# Building a nanobody interface around a helix of XisI

A glutamate on a helix of the bacterial protein XisI sat at the centre of this binding site, its charged side chain surrounded by largely nonpolar neighbours. The binder was a nanobody, mutated in rounds, each starting from the best design so far, called the template. Every structure here was predicted, and every statement about binding came from scoring those models, not from measurement.

Target sequence: MDTLTNYRQIIEKILKEYAALPYAYGELERELIIDKSENSYLLLTIGWENKQRVHGCLIHIDIINNQVWIQRDGTEDGITNELVNAGIPKNQIVLAFHPVNVRKHTEYAIGV

Starting nanobody: QVQLQESGGGLVQPGGSLRLSCAASGFTVSDVYLSWVRQAPGEGREWVSSIFGFTGKKFYAKSVKGRFTIARDNVKNTLYLLMDSLKSDDTAVYYCAKGDFVDSGYEWSWGQGTQVTVSS

In silico complex, binder last:
Amino acid sequence: MDTLTNYRQIIEKILKEYAALPYAYGELERELIIDKSENSYLLLTIGWENKQRVHGCLIHIDIINNQVWIQRDGTEDGITNELVNAGIPKNQIVLAFHPVNVRKHTEYAIGV
Amino acid sequence: QVQLQESGGGLVQPGGSLRLSCAASGFTVSDVYLSWVRQAPGEGREWVSSIFGFTGKKFYAKSVKGRFTIARDNVKNTLYLLMDSLKSDDTAVYYCAKGDFVDSGYEWSWGQGTQVTVSS
Repeated sequence: MDTLTNYRQIIEKILKEYAALPYAYGELERELIIDKSENSYLLLTIGWENKQRVHGCLIHIDIINNQVWIQRDGTEDGITNELVNAGIPKNQIVLAFHPVNVRKHTEYAIGV
Repeated sequence: QVQLQESGGGLVQPGGSLRLSCAASGFTVSDVYLSWVRQAPGEGREWVSSIFGFTGKKFYAKSVKGRFTIARDNVKNTLYLLMDSLKSDDTAVYYCAKGDFVDSGYEWSWGQGTQVTVSS
């Protein structure tokens, strides 16, 4: 199994588990969307809360230039450590929600 | 054949503690998405806690966070729920559940439940 196939499997397994969490009280649900090229992974929260429409992205991960780009992470504790513990090296993860000048000061990749 | 057997329920005073057990057979608990759910008389089921199969990360409902702890024991093939600082509102039948991802959703296999009663 090549490296990118392994990364894709790790990302999908983790996001599927988050999708099953009943965070929602009442009328909220999670929807996992994976593009046909398997390079974009979106976990959405969809529904209603106190008569207000809820539609938002909890987690957005892309595979760009053979790296794992975390575009959005709305989880309470952060998803980055779960990806690392599952076997994605820190130097292959881009914290894309930070500007480049912040990324330079981490163990994570800067992005190419 | 997947089977889940809950035990450890009982009558306890407010502020007391209990440990619920869910003995699993037909699968190993080590890499399985597992949950505790409770149902009070005349009410729907309320999610209590989950432990992820792949990552092992633990999650708790707001009503029990800080008081309840989910854990699994791979040697005994058992899921636990450690309940501290129990309140009358915790009175319910507690079920453990095993999650299986099928298509784009999860299917849940349930135990038969164990009664927890917190008397005022």

Residues were numbered sequentially along each chain, not by an antibody scheme, which made that glutamate Glu17. At the start, the nanobody surrounded it with Tyr33 of CDR1 and Phe52, Gly53 and Phe54 of CDR2. From CDR3, Phe101 and Tyr106 rested on target Lys16 and Ala20, respectively. Nanobody Lys57 and Lys65 formed salt bridges with an acidic patch made of target Glu76, Asp77 and Glu82.

## The aromatic rings facing the helix

Round 1 combined F52Y in CDR2 with Y106R in CDR3, and predicted affinity decreased sharply. In the template, Phe52 lay against target Glu17, Tyr18 and Leu21, while Tyr106 covered target Ala20. The mutant could not be placed reliably, so its contacts were unknown. An added hydroxyl or a new charge may have suited these surfaces poorly, but neither was tested alone.

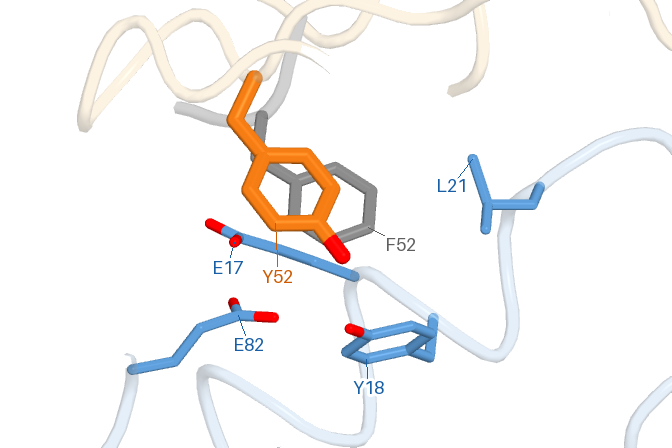
F52Y beside target Glu17, Tyr18, Leu21 and Glu82, with the old side chain in gray, the new one in orange and target residues in blue. Only one of the repeated predictions is pictured each time, with dashes for its possible hydrogen bonds; only those that persist from model to model count as bonds in the text.

With Y33D and F52L in round 2, computed binding went far down. Tyr33 had touched target Glu17 and Ala20 and hydrogen-bonded to the backbone of Leu21. No trustworthy complex emerged, though an aspartate might have repelled the target's glutamate, and leucine lacked the flat face of Phe52.

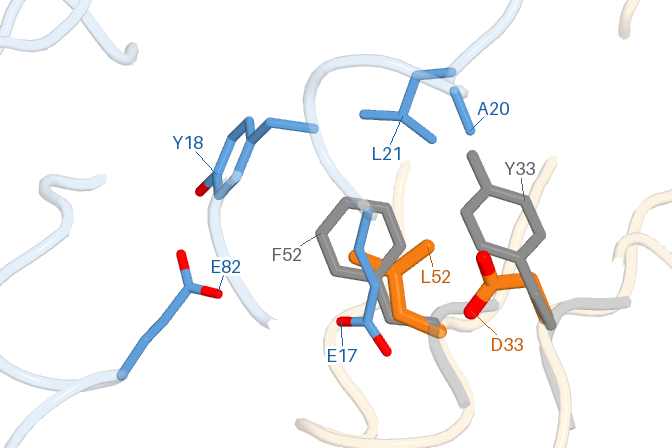
F52L and Y33D with target Glu17, Tyr18, Ala20 and Leu21.

Round 3 tried F52I and F59L, which decreased predicted affinity. Both CDR2 rings had pressed against target Tyr18 and Leu21. The new binding geometry was uncertain, but since both replacements were nonpolar, the result suggested that shape mattered as well as hydrophobicity.

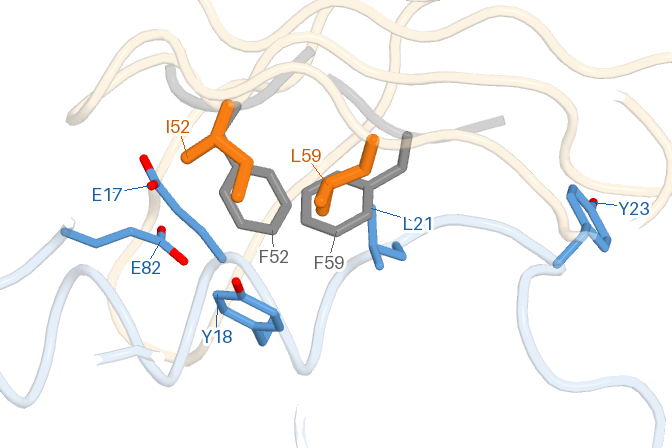
F52I and F59L near target Glu17, Tyr18, Leu21 and Tyr23.

The CDR3 mutations F101Y and Y106G, in round 4, sent computed binding steeply down. The original rings had met target Lys16 and Ala20, and the mutant had no dependable placement. Glycine removed a side chain and may have loosened the loop, although the hydroxyl added at position 101 could also have contributed.

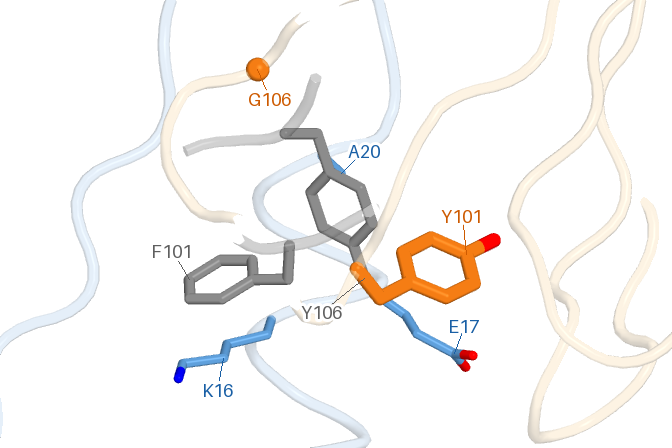
F101Y and Y106G with target Lys16, Glu17 and Ala20.

## CDR1, CDR3 and their neighbours

Round 5 introduced Y33H, G99A and S104T, and predicted affinity increased greatly. His33 kept the tyrosine's contacts with target Glu17 and Ala20, but hydrogen-bonded to Glu17 in place of the Leu21 backbone. A histidine ring can pack while donating a hydrogen bond to a carboxylate, which plausibly suited this spot. Thr104 reached Leu32 on a target strand, where serine had made no lasting contact, and Ala99, like the glycine before it, had no steady partner.

Elsewhere, nanobody Phe101 spread onto target Glu17 and Ala20, Asp103 gained a backbone hydrogen bond to target Lys16, and Thr55 lost its hydrogen bond to target Glu82. The credit could not be divided among the three mutations, and all entered the template.

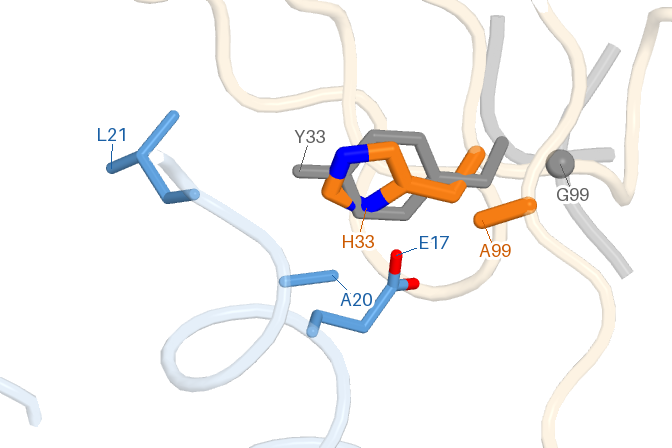
Y33H and G99A with target Glu17, Ala20 and Leu21.

Y106H stood alone in round 6, and computed binding went up. Both the old and the new ring rested on target Ala20, so the contacts did not explain the gain. His106 was carried forward.

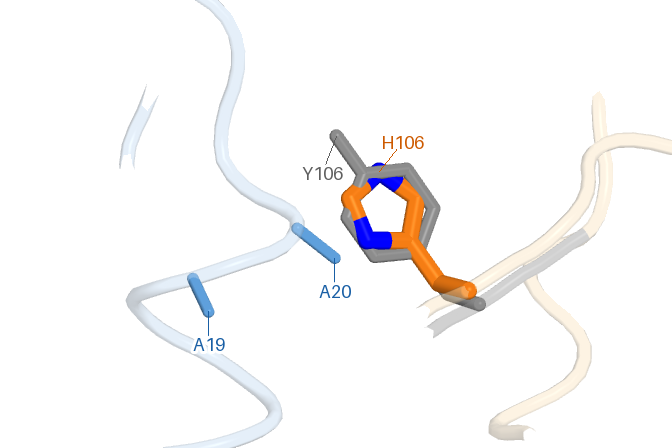
Y106H beside target Ala19 and Ala20.

In round 7, F59W, A99M and T104I produced a large decrease in predicted affinity. Trp59 still met target Tyr18 and Leu21, and Met99 pressed on target Glu17 and Ala20, where alanine had only grazed Ala20. Ile104 lost the threonine's hold on target Leu32 and Ile34. The hydrogen bond from His33 to target Glu17 also disappeared, as did the salt bridge from Lys65 to target Glu76. The added bulk may have shifted the interface, and the template stayed unchanged.

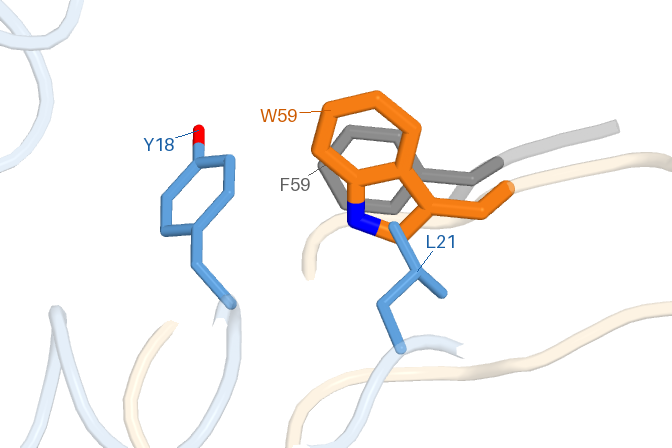
F59W against target Tyr18 and Leu21.

Round 8 paired V32A in CDR1 with D103G in CDR3, and predicted affinity increased. Nanobody position 32 had no steady target contact in either form, and Gly103 kept the backbone hydrogen bond to target Lys16. The contacts therefore offered no explanation, though smaller side chains might have let the loops settle more easily. Both mutations joined the template.

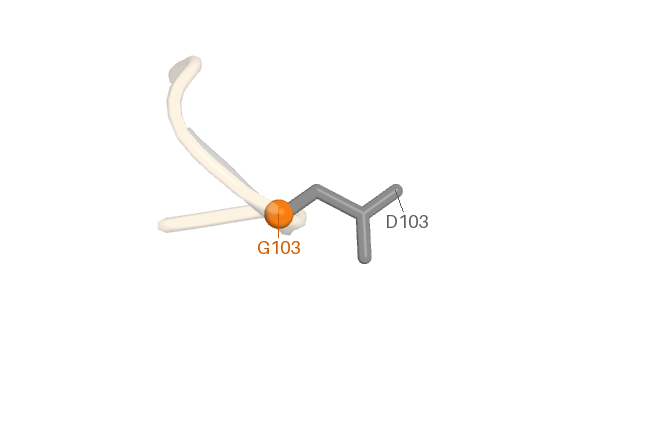
D103G, with no target residue near enough to be drawn.

## Around Glu17 and the acidic patch

F52I, K57Y and F101Q made up round 9, in which computed binding went down heavily. Lys57 had formed salt bridges with target Asp77 and Glu82, which a neutral tyrosine could not reproduce. The other mutations removed rings that together had covered the target from Lys16 to Leu21. With no reliable model of the complex, any of these losses could have been responsible.

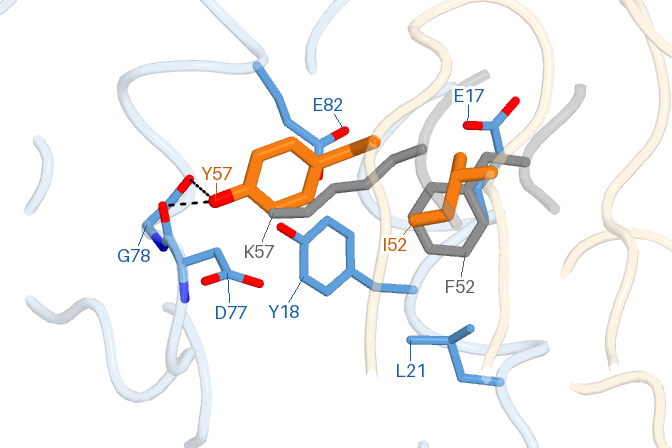
K57Y and F52I with target Glu17, Tyr18, Leu21, Asp77 and Glu82.

Round 10 changed a single residue, H33N, and predicted affinity decreased steeply. Asn33 still touched target Glu17 and Ala20 but made no hydrogen bond to the glutamate. Nanobody Phe101 slipped off the same two residues, and Phe54 left target Ile10. New hydrogen bonds from Thr55 to target Glu17 and from Lys57 to target Tyr18 did not compensate. Asparagine can also donate hydrogen bonds, so histidine's advantage probably lay in the reach and shape of its ring.

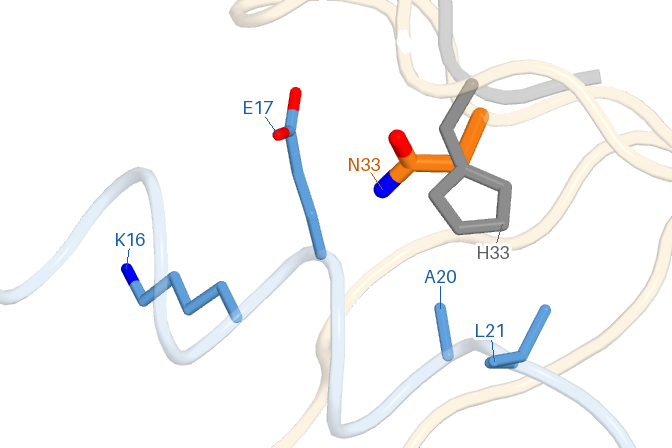
H33N among target Lys16, Glu17, Ala20 and Leu21.

When round 11 combined H33N with F59E and F101L, computed binding again went far down. Asn33 retained only target Ala20, and Leu101 only target Lys16. Glu59 lost the phenylalanine's contact with target Tyr18 and brought a negative charge close to target Asp77, a likely source of repulsion. Because H33N had been so costly alone, the share of the other two was unclear.

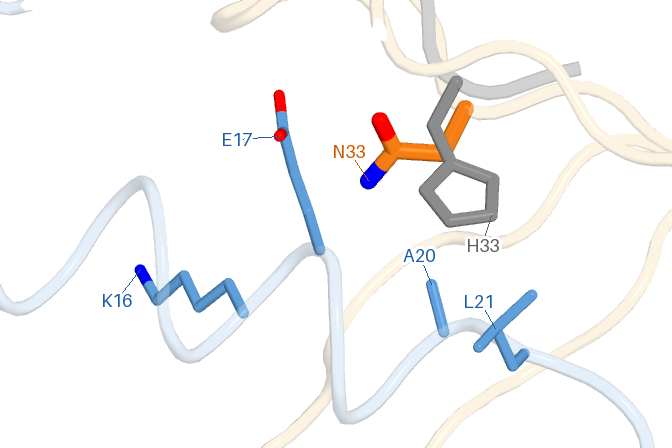
H33N with target Lys16, Glu17, Ala20 and Leu21 around it.

Round 12 tested H33Y and H106P, and the decrease in predicted affinity was large. Tyr33 hydrogen-bonded to the backbone of target Glu17 and Leu21, leaving the glutamate side chain without its histidine partner. Pro106 still touched target Ala20, but Gly103 lost its bond to target Lys16 and Thr104 came away from the strand. Proline restricts the backbone and may have reshaped CDR3, though its effect was not isolated.

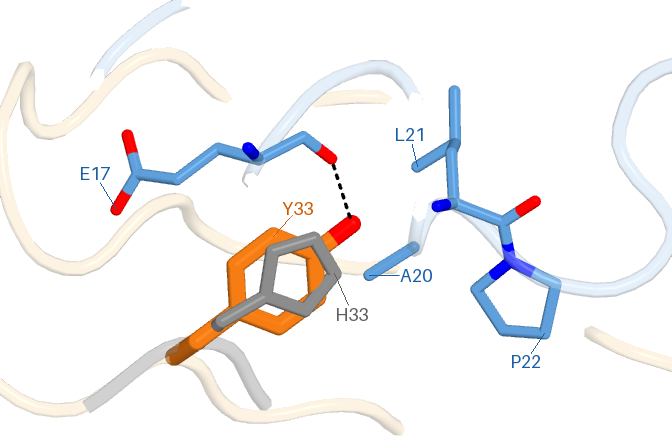
H33Y near target Glu17, Ala20, Leu21 and Pro22.

## The strand beside the helix

In round 13, S50G and T104Y took computed binding a long way down. Ser50 in CDR2 had only brushed target Leu21 and Pro22, and glycine lost even that. In the template, Thr104 lay against target Leu32 and Ile34 and hydrogen-bonded to the Leu32 backbone, whereas Tyr104 kept only Ile34. Threonine holds a methyl and a hydroxyl close to the main chain, an arrangement the long tyrosine probably could not imitate.

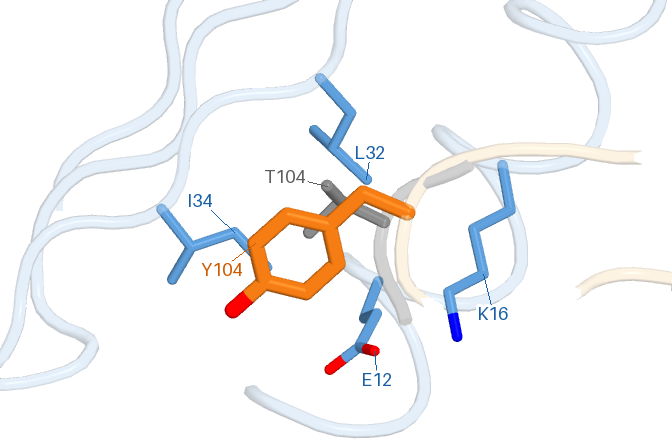
T104Y with target Glu12, Lys16, Leu32 and Ile34.

Round 14 restored two starting residues through T104S and H106Y, and predicted affinity decreased. Ser104 merely skimmed target Lys16 and Leu32, without the threonine's hydrogen bond, while Tyr106 lay on target Ala19 as well as Ala20. The missing methyl group may have loosened the contact with the strand, but H106Y could also have accounted for the result.

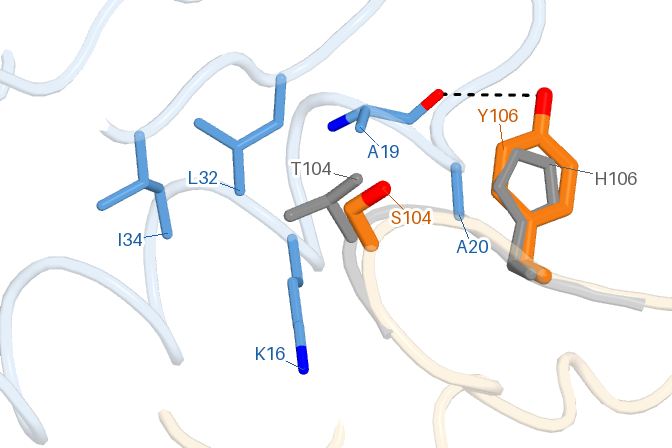
T104S and H106Y with target Lys16, Ala19, Ala20, Leu32 and Ile34.

## The helix face from Ile10 to Ala20

For F52R and F54H, the CDR2 mutations of round 15, computed binding went down sharply. Arg52 formed salt bridges with target Glu17 and Glu82 but gave up Tyr18 and Leu21. Phe54 had nestled among target Ile10, Lys13, Ile14 and Ala86, whereas His54 scarcely reached Lys13. Nanobody His33 and Gly53 also lost their hydrogen bonds to target Glu17. The new charge pairs apparently could not repay the lost packing and hydrogen bonds.

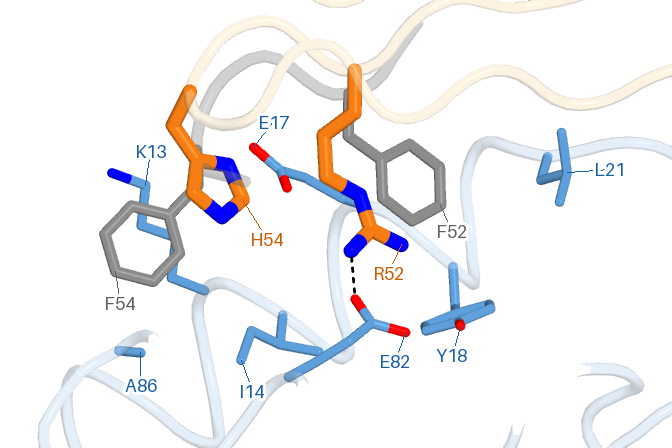
F52R and F54H among target Lys13, Ile14, Glu17, Tyr18, Leu21, Glu82 and Ala86.

Round 16 brought F52H and H106L, and predicted affinity decreased greatly. His52 stayed against target Glu17 and Tyr18 and bonded to the Glu17 backbone, but it no longer touched Leu21. Leu106, like histidine, rested on target Ala20. A smaller, more polar ring at position 52 may have covered the target's leucine poorly, although either mutation could have carried the cost.

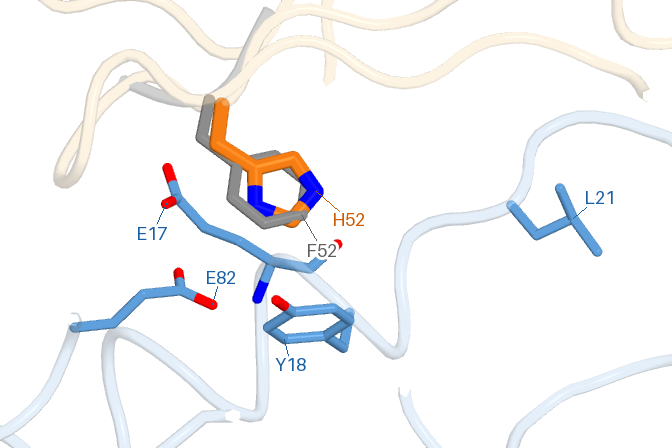
F52H beside target Glu17, Tyr18, Leu21 and Glu82.

With H106Y by itself in round 17, computed binding went down. Tyr106 kept the contact with target Ala20, but Phe54 lost target Ile10 and Thr104 lost target Ile34. The outcome agreed with round 6, and the lost contacts hinted that the larger ring altered how the rest of the nanobody sat.

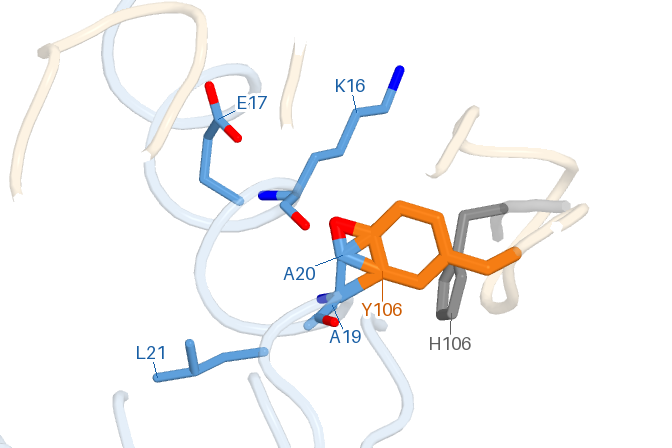
H106Y with target Lys16, Glu17, Ala19, Ala20 and Leu21.

## The interface as a whole

The best design was the template from round 8, carrying V32A, Y33H, G99A, D103G, S104T and Y106H. Its interface was modelled with confidence, and its predicted affinity was far above that of the starting nanobody.

Final nanobody: QVQLQESGGGLVQPGGSLRLSCAASGFTVSDAHLSWVRQAPGEGREWVSSIFGFTGKKFYAKSVKGRFTIARDNVKNTLYLLMDSLKSDDTAVYYCAKADFVGTGHEWSWGQGTQVTVSS

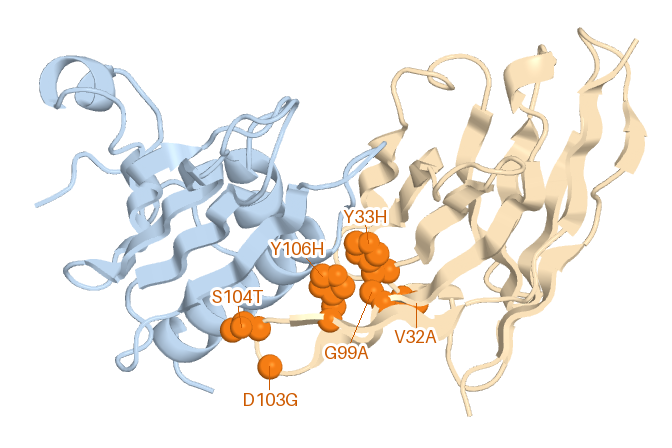
The whole final complex, with the target in pale blue, the nanobody in pale orange and the side chains that differ from the start as orange spheres.

The predictions favored a binder that enclosed target Glu17 with rings and hydrogen bonds, the latter supplied by His33 and the backbone of Gly53 and Phe54. Single mutations supported histidine over asparagine at position 33, and histidine over tyrosine at position 106, above target Ala20.

The other preferences rested on combined mutations and were less certain. The models favored phenylalanine at 52 and 59 over target Tyr18 and Leu21, at 54 against target Ile10 and Ile14, and at 101 across target Lys16, Glu17 and Ala20. They also favored lysine at 57 for the acidic patch, threonine at 104 for the strand, and small residues at nanobody positions 32, 99 and 103. The changes to avoid, by the same predictions, were replacing those phenylalanines, placing acidic side chains near target Glu17 or Asp77, adding bulk at 99 or 104, and putting glycine or proline at 106.